# Tuning a minibinder against stage 0 sporulation protein A

The target, stage 0 sporulation protein A from Blautia (possibly a single domain of it): MNTVLLMRKFGITTRYQGYFFLPEAIDLAIKQYGNCMKITKDIYPVISRRYGISTKRIERNIRTVIEKAWENNQALMEEIAGEELTTSPSNGQFIDIVTYWLMEKGGDAYLEESIKDQ

The starting binder, 82 residues long: MTAADRKYEIRQELLVEMEEAIEAMKAAGEPGKPPEDPGPMNYEEYVEFFPIVAKQYKIQEKEYFRDKRRRERNGGHHHQQQ

This is the structural model for those sequences.
């Protein structure tokens, strides 16, 4: 799965560090799909070690790109969630929603179809 | 083309995109910003971040080529190591 392409769909650019962090967080959640996972124990420390950046900054940069994604394309975020949303989701909520959508709702086919349109 | 092949290509495209962004920001003379602002990186932050991304993608590249060489040696459907 090419989860980086989701950042492009939300109009996020490489100018945001979270452009790189959030797809890696989703990839980790996919690897552990069906298992009990805690973002603070199982996601942030892994990304922190990879990039040499504190878990506090990882959290904040992921939150920022989720908020930006909400501002840019609320409609896509609601489509992925399968419901109307009144506020931007939290980091954990977003990762859970996207992981479910990729694994159970054909979201992986949506992303792979975008690749084939080249 | 496999999903792994496409993933490798996307990583290479991102590195090129980051290099181009560095040159564009240098040409534009973008202003600084307060420290630890989680918004878009300024030039100085981006230049510092690029080698970190490149290092991570180099690790993934090594795994990609190791797997590709193994597939080519094994013919793609052989389940026994040579």
């Amino acid at each position: 799965m090419n989860t980086v392409l989701l950042m492009r769909k939300f109009g996020i650019t490489t100018r945001y560090q979270g452009y790189f962090f959030l797809p890696e967080a989703i990839d980790l959640a996919i690897k552990q799909y069906g298992n009990c996972m805690k973002i603070t124990k199982d996601i942030y420390p892994v990304i922190s070690r990879r990039y040499g950046i504190s878990t506090k900054r990882i959290e904040r940069n992921i939150r920022t790109v989720i908020e930006k994604a909400w501002e840019n394309n609320q409609a896509l975020m609601e489509e992925i969630a399968g419901e109307e949303l009144t506020t931007s989701p939290s980091n954990g909520q977003f990762i859970d929603i996207v992981t479910y959508w990729l694994m159970e709702k054909g979201g992986d086919a949506y992303l792979e179809e975008s690749i084939k349109d080249q | 083309m496999t999903a792994a092949d496409r993933k490798y290509e996307i990583r290479q495209e991102l590195l090129v995109e980051m290099e181009e962004a560095i040159e564009a920001m240098k040409a534009a003379g973008e202003p600084g910003k307060p420290p630890e602002d989680p918004g878009p990186m300024n030039y100085e932050e981006y230049v510092e971040f690029f080698p970190i991304v490149a290092k991570q993608y180099k690790i993934q590249e090594k795994e990609y080529f190791r797997d590709k060489r193994r597939r080519e040696r094994n013919g793609g459907h052989h389940h026994q190591q040579q």

The site on the target combines an aromatic patch (Tyr19, Phe20, Phe21 and Tyr51), a loop carrying Thr14, Arg15 and Tyr16, and an N-terminal stretch with Val4 and Arg8. The binder meets it with two helices and the loop between them.

Every structure and binding outcome here comes from computation, not from experiment. Each candidate makes its swaps on the running best, which at first is the starting binder.

## 1. M18W, F49D, Y57W

Binder Met18, Phe49 and Tyr57 all touch target Phe20, and Phe49 also meets target Gln17, Phe21 and Tyr51. What follows from replacing all three?

Prediction: The candidate is expected to be a far weaker binder, with no reliable pose. A charge in the aromatic patch is a plausible cause, though the bulky tryptophans may contribute.

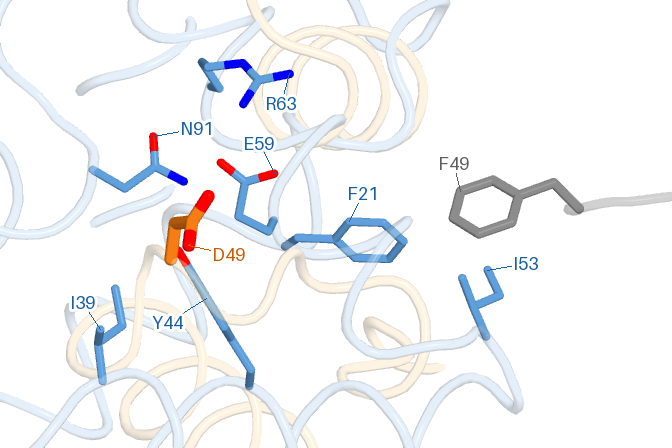
F49D overlaid on the earlier pose near target Phe21, Tyr44 and Ile53, with the old side chain gray, the new one orange and target residues blue. Here and below, any dashes link polar atoms that lie close in one sampled model; the description keeps to bonds found in a majority of the models.

## 2. F49L

Binder Phe49, in the second helix, nestles among target Gln17, Phe20, Phe21 and Tyr51. How does leucine compare?

Prediction: It comes out behind. Leucine keeps the other neighbors but loses target Phe21, while binder Pro38 picks up target Thr64. The larger, flat ring probably fills this patch better.

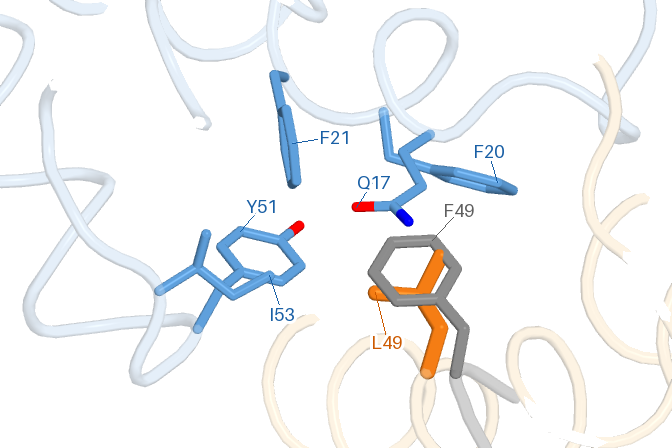
F49L among target Gln17, Phe20, Phe21 and Tyr51.

## 3. Y46N

Binder Tyr46, also in the second helix, hydrogen-bonds to target Thr14 and rests against it and Arg15. What does asparagine do here?

Prediction: The swap is expected to hurt. Asparagine only grazes those residues, apparently too short to use its polar group. New contacts elsewhere, including a salt bridge from binder Glu17 to target Arg8, do not compensate.

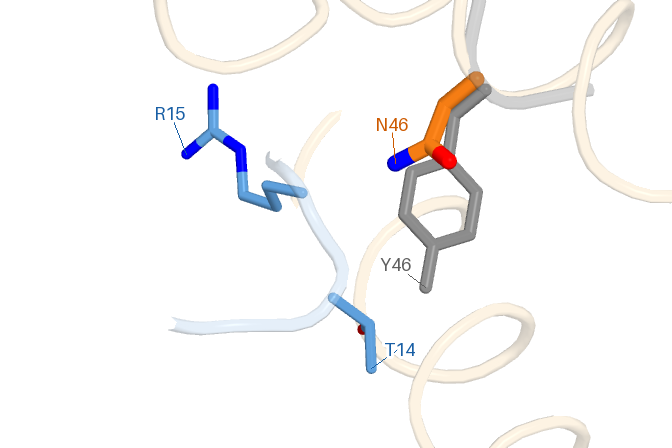
Y46N beside target Thr14 and Arg15.

## 4. M41Q

In the binder's loop, Met41 makes backbone hydrogen bonds with target Arg15 and lies against Arg15 and Gln17. How does the similarly sized glutamine fare?

Prediction: It is predicted to destabilize the complex greatly, and no dependable pose emerges. Glutamine has the same backbone atoms, so methionine's nonpolar side chain may be what holds the loop in position.

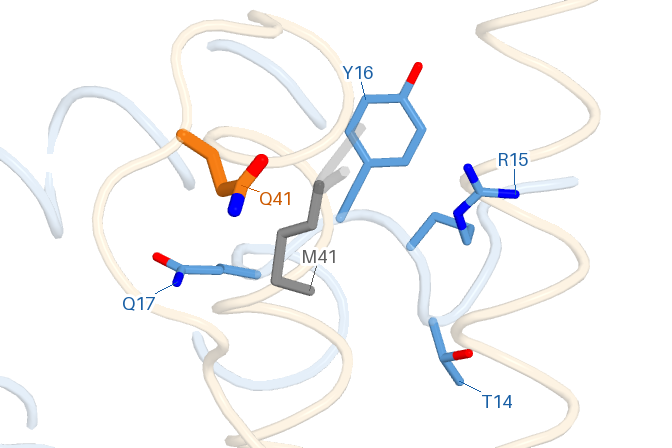
M41Q overlaid on the earlier pose, with target Arg15, Tyr16 and Gln17.

## 5. L14F, M18Q, P40F

In the binder's first helix, Leu14 touches target Val4 and Tyr19, and Met18 touches target Phe20. Binder Pro40 lies against target Tyr16. What do two new rings and an amide bring?

Prediction: This candidate falls far behind and cannot be placed with confidence. Crowding, lost nonpolar contact or an altered loop could each be responsible.

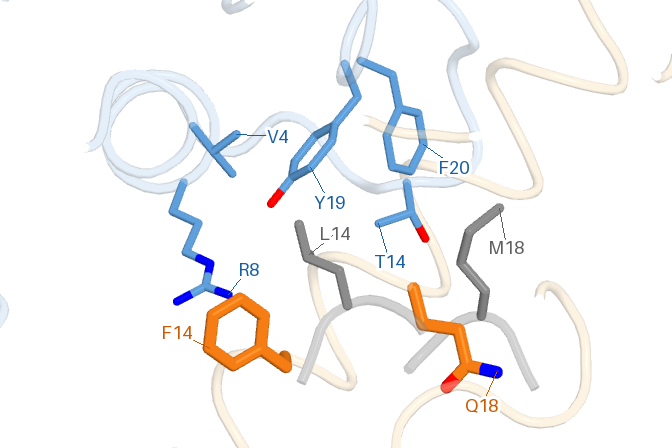
L14F and M18Q overlaid on the earlier pose, with target Val4, Tyr19 and Phe20.

## 6. L14Q, Y46H, Q56E

Binder Leu14 sits against target Val4 and Tyr19, and binder Tyr46 bonds to target Thr14. Binder Gln56 hydrogen-bonds to the backbone of target Arg50. What is the effect of these polar replacements?

Prediction: Much weaker binding is expected, and the pose is uncertain. Glutamate cannot donate a hydrogen bond as glutamine can, which may matter, but no swap is isolated.

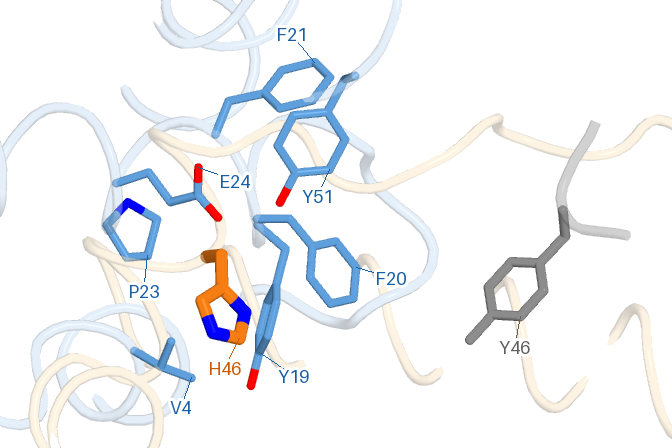
Y46H overlaid on the earlier pose, with target Tyr19, Phe20 and Phe21.

## 7. V53Q

Binder Val53, one helical turn beyond Phe49, leans on target Phe20. What happens with a longer, polar side chain?

Prediction: This single swap is expected to hurt badly, leaving no trustworthy pose. The face of target Phe20 likely suits a compact hydrocarbon better than an amide that must shed water.

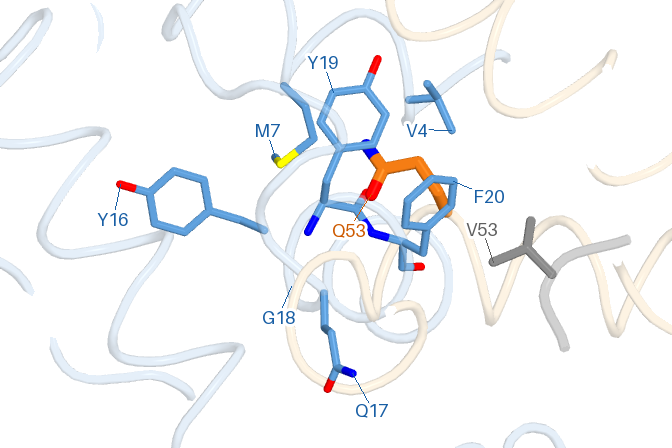
V53Q overlaid on the earlier pose, with target Gln17, Tyr19 and Phe20.

## 8. I10G, Y46H, Y57F

Binder Ile10 touches target Asn2 and Leu5, binder Tyr46 bonds to target Thr14, and binder Tyr57 meets target Phe20. How do smaller residues fare?

Prediction: The complex is predicted to be strongly destabilized, and its arrangement is unclear. Glycine removes a side chain and tends to loosen helices, though the other swaps may share the blame.

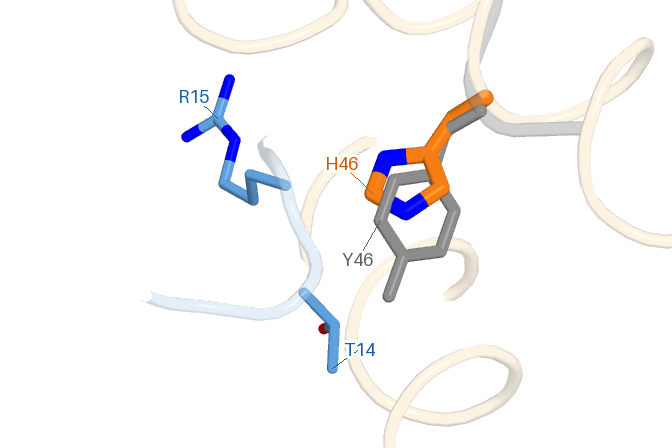
Y46H beside target Thr14 and Arg15.

## 9. A21E, E36D, A54S

Binder Ala21 and Ala54 have no lasting target contact, and binder Glu36 only brushes target Arg57. What comes of changing these peripheral positions?

Prediction: The candidate is predicted to bind more tightly and becomes the running best, carrying all three swaps forward. Binder Glu21 now lies against target Arg15 and forms a salt bridge with it, while binder Asp36 and Ser54 make no steady contact. The new charge pair is the likeliest reason, although it is not tested alone.

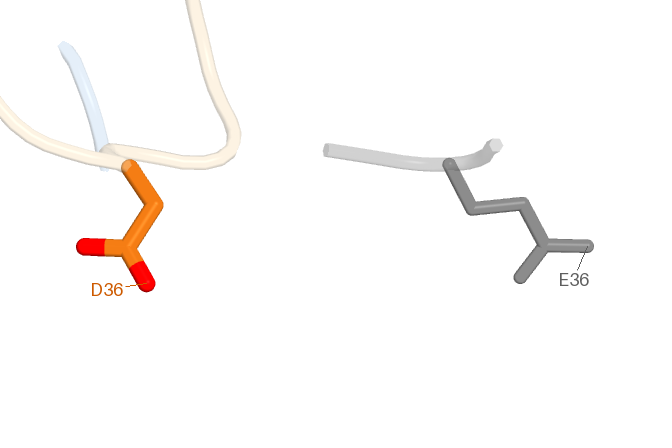
E36D with the old binder overlaid on the new pose and no target residue near enough to draw.

## 10. E13L, M18D, P40E

Binder Glu13 forms a salt bridge with target Arg8, while binder Met18 and Pro40 touch target Phe20 and Tyr16, respectively. What does redistributing the charges do?

Prediction: The candidate comes out far behind. Binder Leu13 and Asp18 lose touch with the target, and the hydrogen bond from binder Tyr46 to target Thr14 disappears. Binder Glu40 does meet target Arg15 and Tyr16, so the damage probably starts in the first helix.

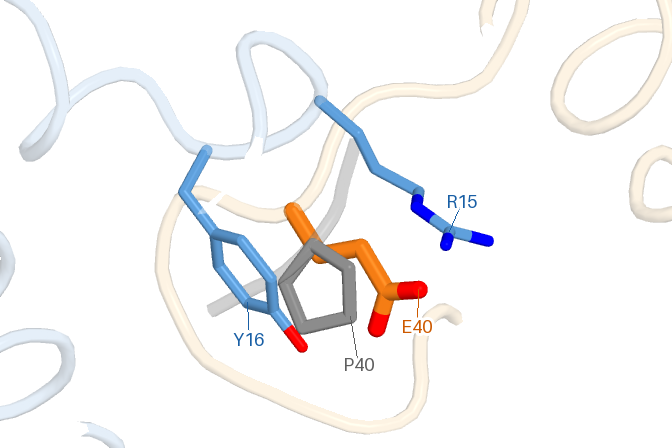
P40E beside target Arg15 and Tyr16.

## 11. M18W, M41Q, F49K

Binder Met18 touches target Phe20, and binder Met41 bonds to target Arg15. Binder Phe49 fills the aromatic patch, now reaching target Ile53 too. How does this trio of swaps compare?

Prediction: A far weaker binder is expected, with no settled pose. M41Q is very costly even alone in the starting binder, and lysine among the rings probably adds to the cost.

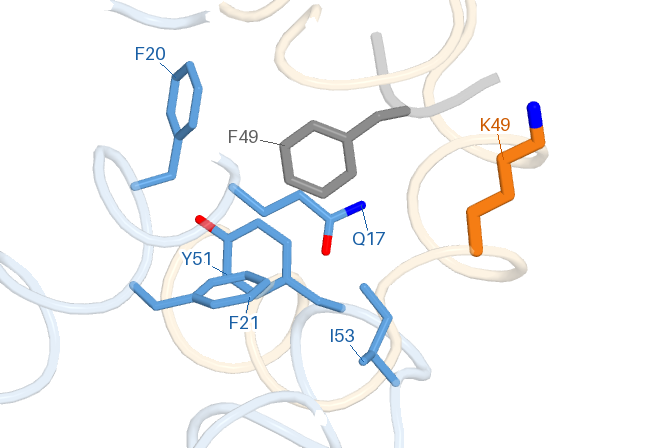
F49K overlaid on the earlier pose, with target Phe20, Phe21 and Tyr51.

## 12. L14D

Binder Leu14 contacts target Val4 and Tyr19, close to target Arg8. What does an acid do there?

Prediction: It is predicted to bind more weakly. Aspartate gains a salt bridge to target Arg8 and a hydrogen bond to target Tyr19, but the binder shifts, separating its Lys7 from target Asp27 and its Ile10 from target Asn2. The local gains seem to come at the expense of the wider fit.

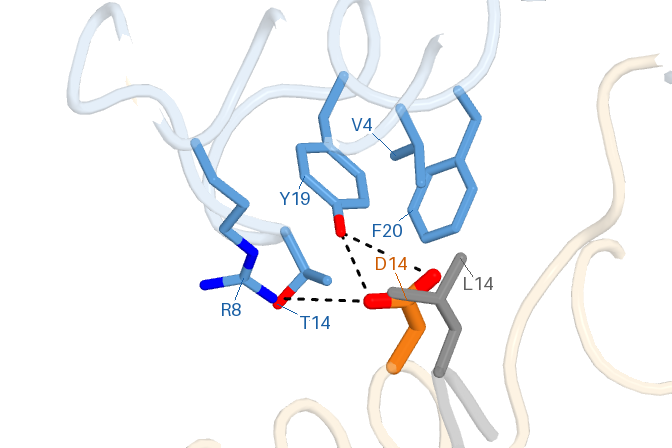
L14D among target Val4, Arg8 and Tyr19.

## 13. E45Q

Binder Glu45, in the second helix, has no regular partner on the target. Does its charge matter?

Prediction: Expected binding is about the same, and the swap is not kept. Glutamine also stays clear of the target, which probably explains the indifference.

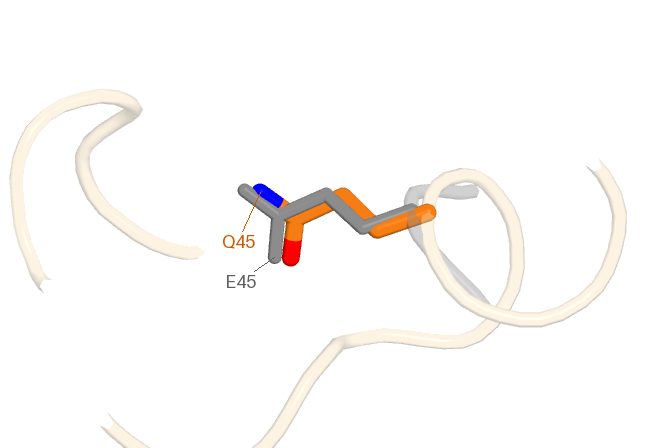
E45Q, with no target residue near enough to draw.

## 14. E21Q, M25Q, P34I

Binder Glu21 and Met25 both touch target Arg15, the glutamate forming a salt bridge. Binder Pro34 has no steady contact. What do two amides and an isoleucine change?

Prediction: Together they are expected to hurt. Binder Gln21 still touches target Arg15 but loses the bridge, and binder Gln25 scarcely reaches it. This fits a benefit from surrounding the arginine, without separating the swaps.

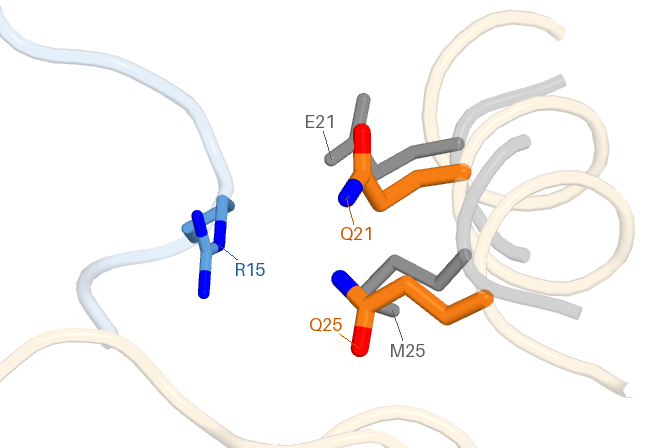
E21Q and M25Q beside target Arg15.

## 15. Y46T

Binder Tyr46 lies along target Thr14 and Arg15, hydrogen-bonding to the former. How does threonine, which also has a hydroxyl, compare?

Prediction: Threonine comes out behind and makes no lasting target contact. As with asparagine, a polar group seems of little use without tyrosine's reach.

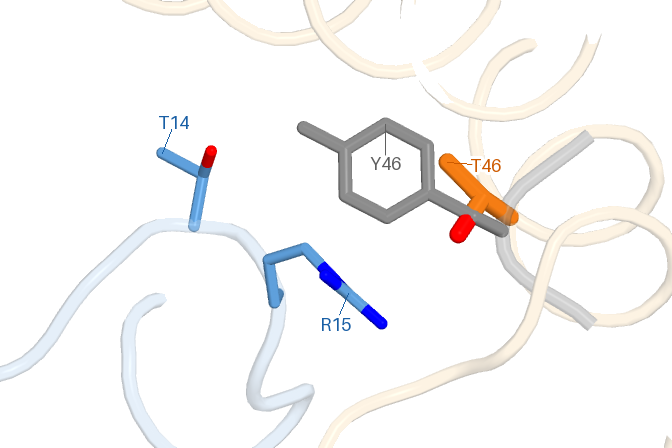
Y46T beside target Thr14 and Arg15.

## 16. L14Q, M25E, F49N

Binder Leu14 meets target Val4 and Tyr19, binder Met25 meets target Arg15, and binder Phe49 occupies the aromatic patch. What if all become polar?

Prediction: Binding is predicted to weaken sharply, with no reliable placement. Lost nonpolar packing probably outweighs any attraction between the new glutamate and target Arg15.

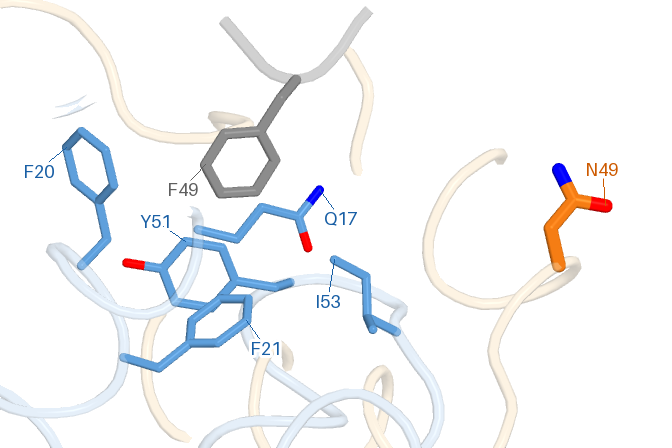
F49N overlaid on the earlier pose, with target Phe20, Phe21 and Tyr51.

## 17. E13M, M41F, F49N

Binder Glu13 pairs with target Arg8, binder Met41 bonds to target Arg15, and binder Phe49 sits among the target's rings. What results from changing all three regions?

Prediction: The swaps are predicted to destabilize the complex severely. Without a credible pose, contacts cannot show which matters most.

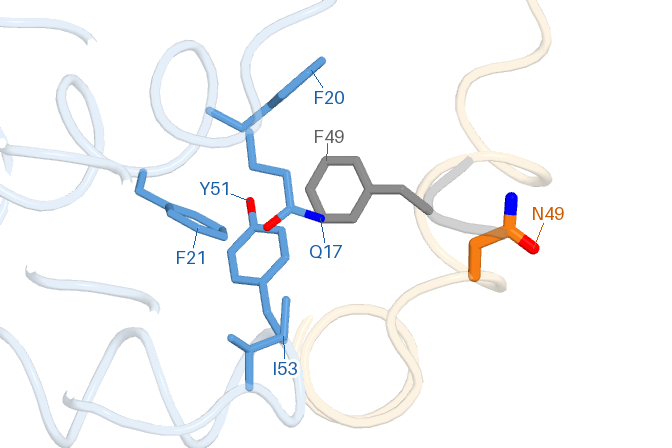
F49N overlaid on the earlier pose, with target Gln17, Phe20, Phe21 and Tyr51.

## 18. L14D, F49L, I52V

Binder Leu14 touches target Val4 and Tyr19, while binder Phe49 and Ile52 share target Tyr51. How do two earlier swaps behave alongside a valine?

Prediction: The combination lands far behind. Binder Asp14 again pairs with target Arg8 in a shifted pose, binder Leu49 misses target Phe21 and Ile53, and binder Val52 keeps target Tyr51. The costs seen separately for L14D and F49L may be accumulating.

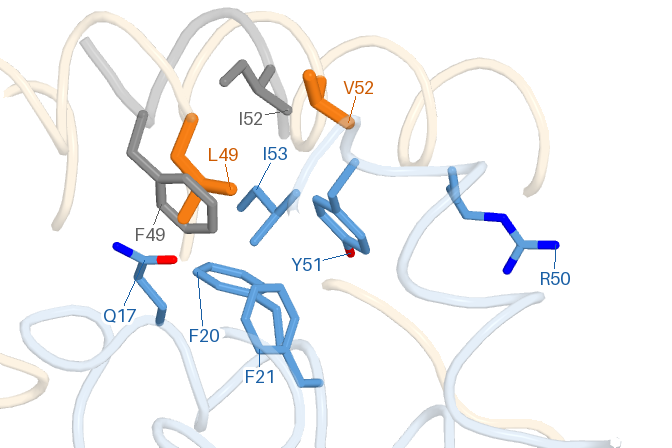
F49L and I52V among target Phe20, Phe21, Arg50 and Tyr51.

## 19. P40E

Binder Pro40, in the loop, rests on target Tyr16. What does glutamate do here on its own?

Prediction: The swap is predicted to stabilize the complex and is kept. Binder Glu40 lies against target Arg15 and Tyr16. Nearby, binder Asp37 gains a hydrogen bond to target Tyr16 and a salt bridge to target Lys68, while binder Pro38 leaves target Arg60. Removing proline may let the loop settle differently. The result also points to E13L, M18D or both as the trouble in candidate 10.

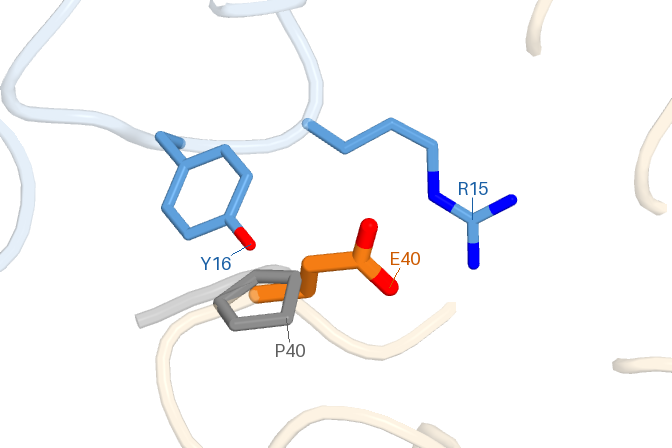
P40E beside target Arg15 and Tyr16.

## The overall best

Candidate 19 carries A21E, E36D, P40E and A54S, and is predicted to bind far more tightly than the starting binder, with a confidently modelled interface.

Its sequence: MTAADRKYEIRQELLVEMEEEIEAMKAAGEPGKPPDDPGEMNYEEYVEFFPIVSKQYKIQEKEYFRDKRRRERNGGHHHQQQ

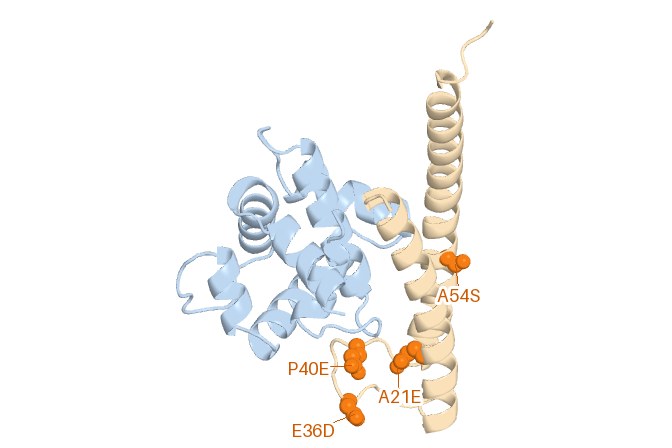
The whole final complex, with the target pale blue, the binder pale orange and side chains that differ from the start as orange spheres.

## What this target wants

The predictions favor nonpolar side chains over the target's aromatic patch: a ring at binder position 49, where even leucine falls short, valine at 53 against target Phe20, and leucine at 14 against target Val4 and Tyr19. Binder Ile10 and Met18 extend this surface and binder Glu13 pairs with target Arg8, though these are changed only in combinations.

Along the target's loop, the predictions favor methionine at binder position 41 and a tyrosine at 46 that reaches target Thr14. Acids appear to suit the rim, with binder Glu21, Glu30 and Glu40 around target Arg15, and binder Asp37 facing target Lys68.

They disfavor polar replacements at binder positions 14, 41 and 53, short side chains at 46, and probably polar or charged ones at 49. A new salt bridge is expected to help most when it leaves the existing packing intact.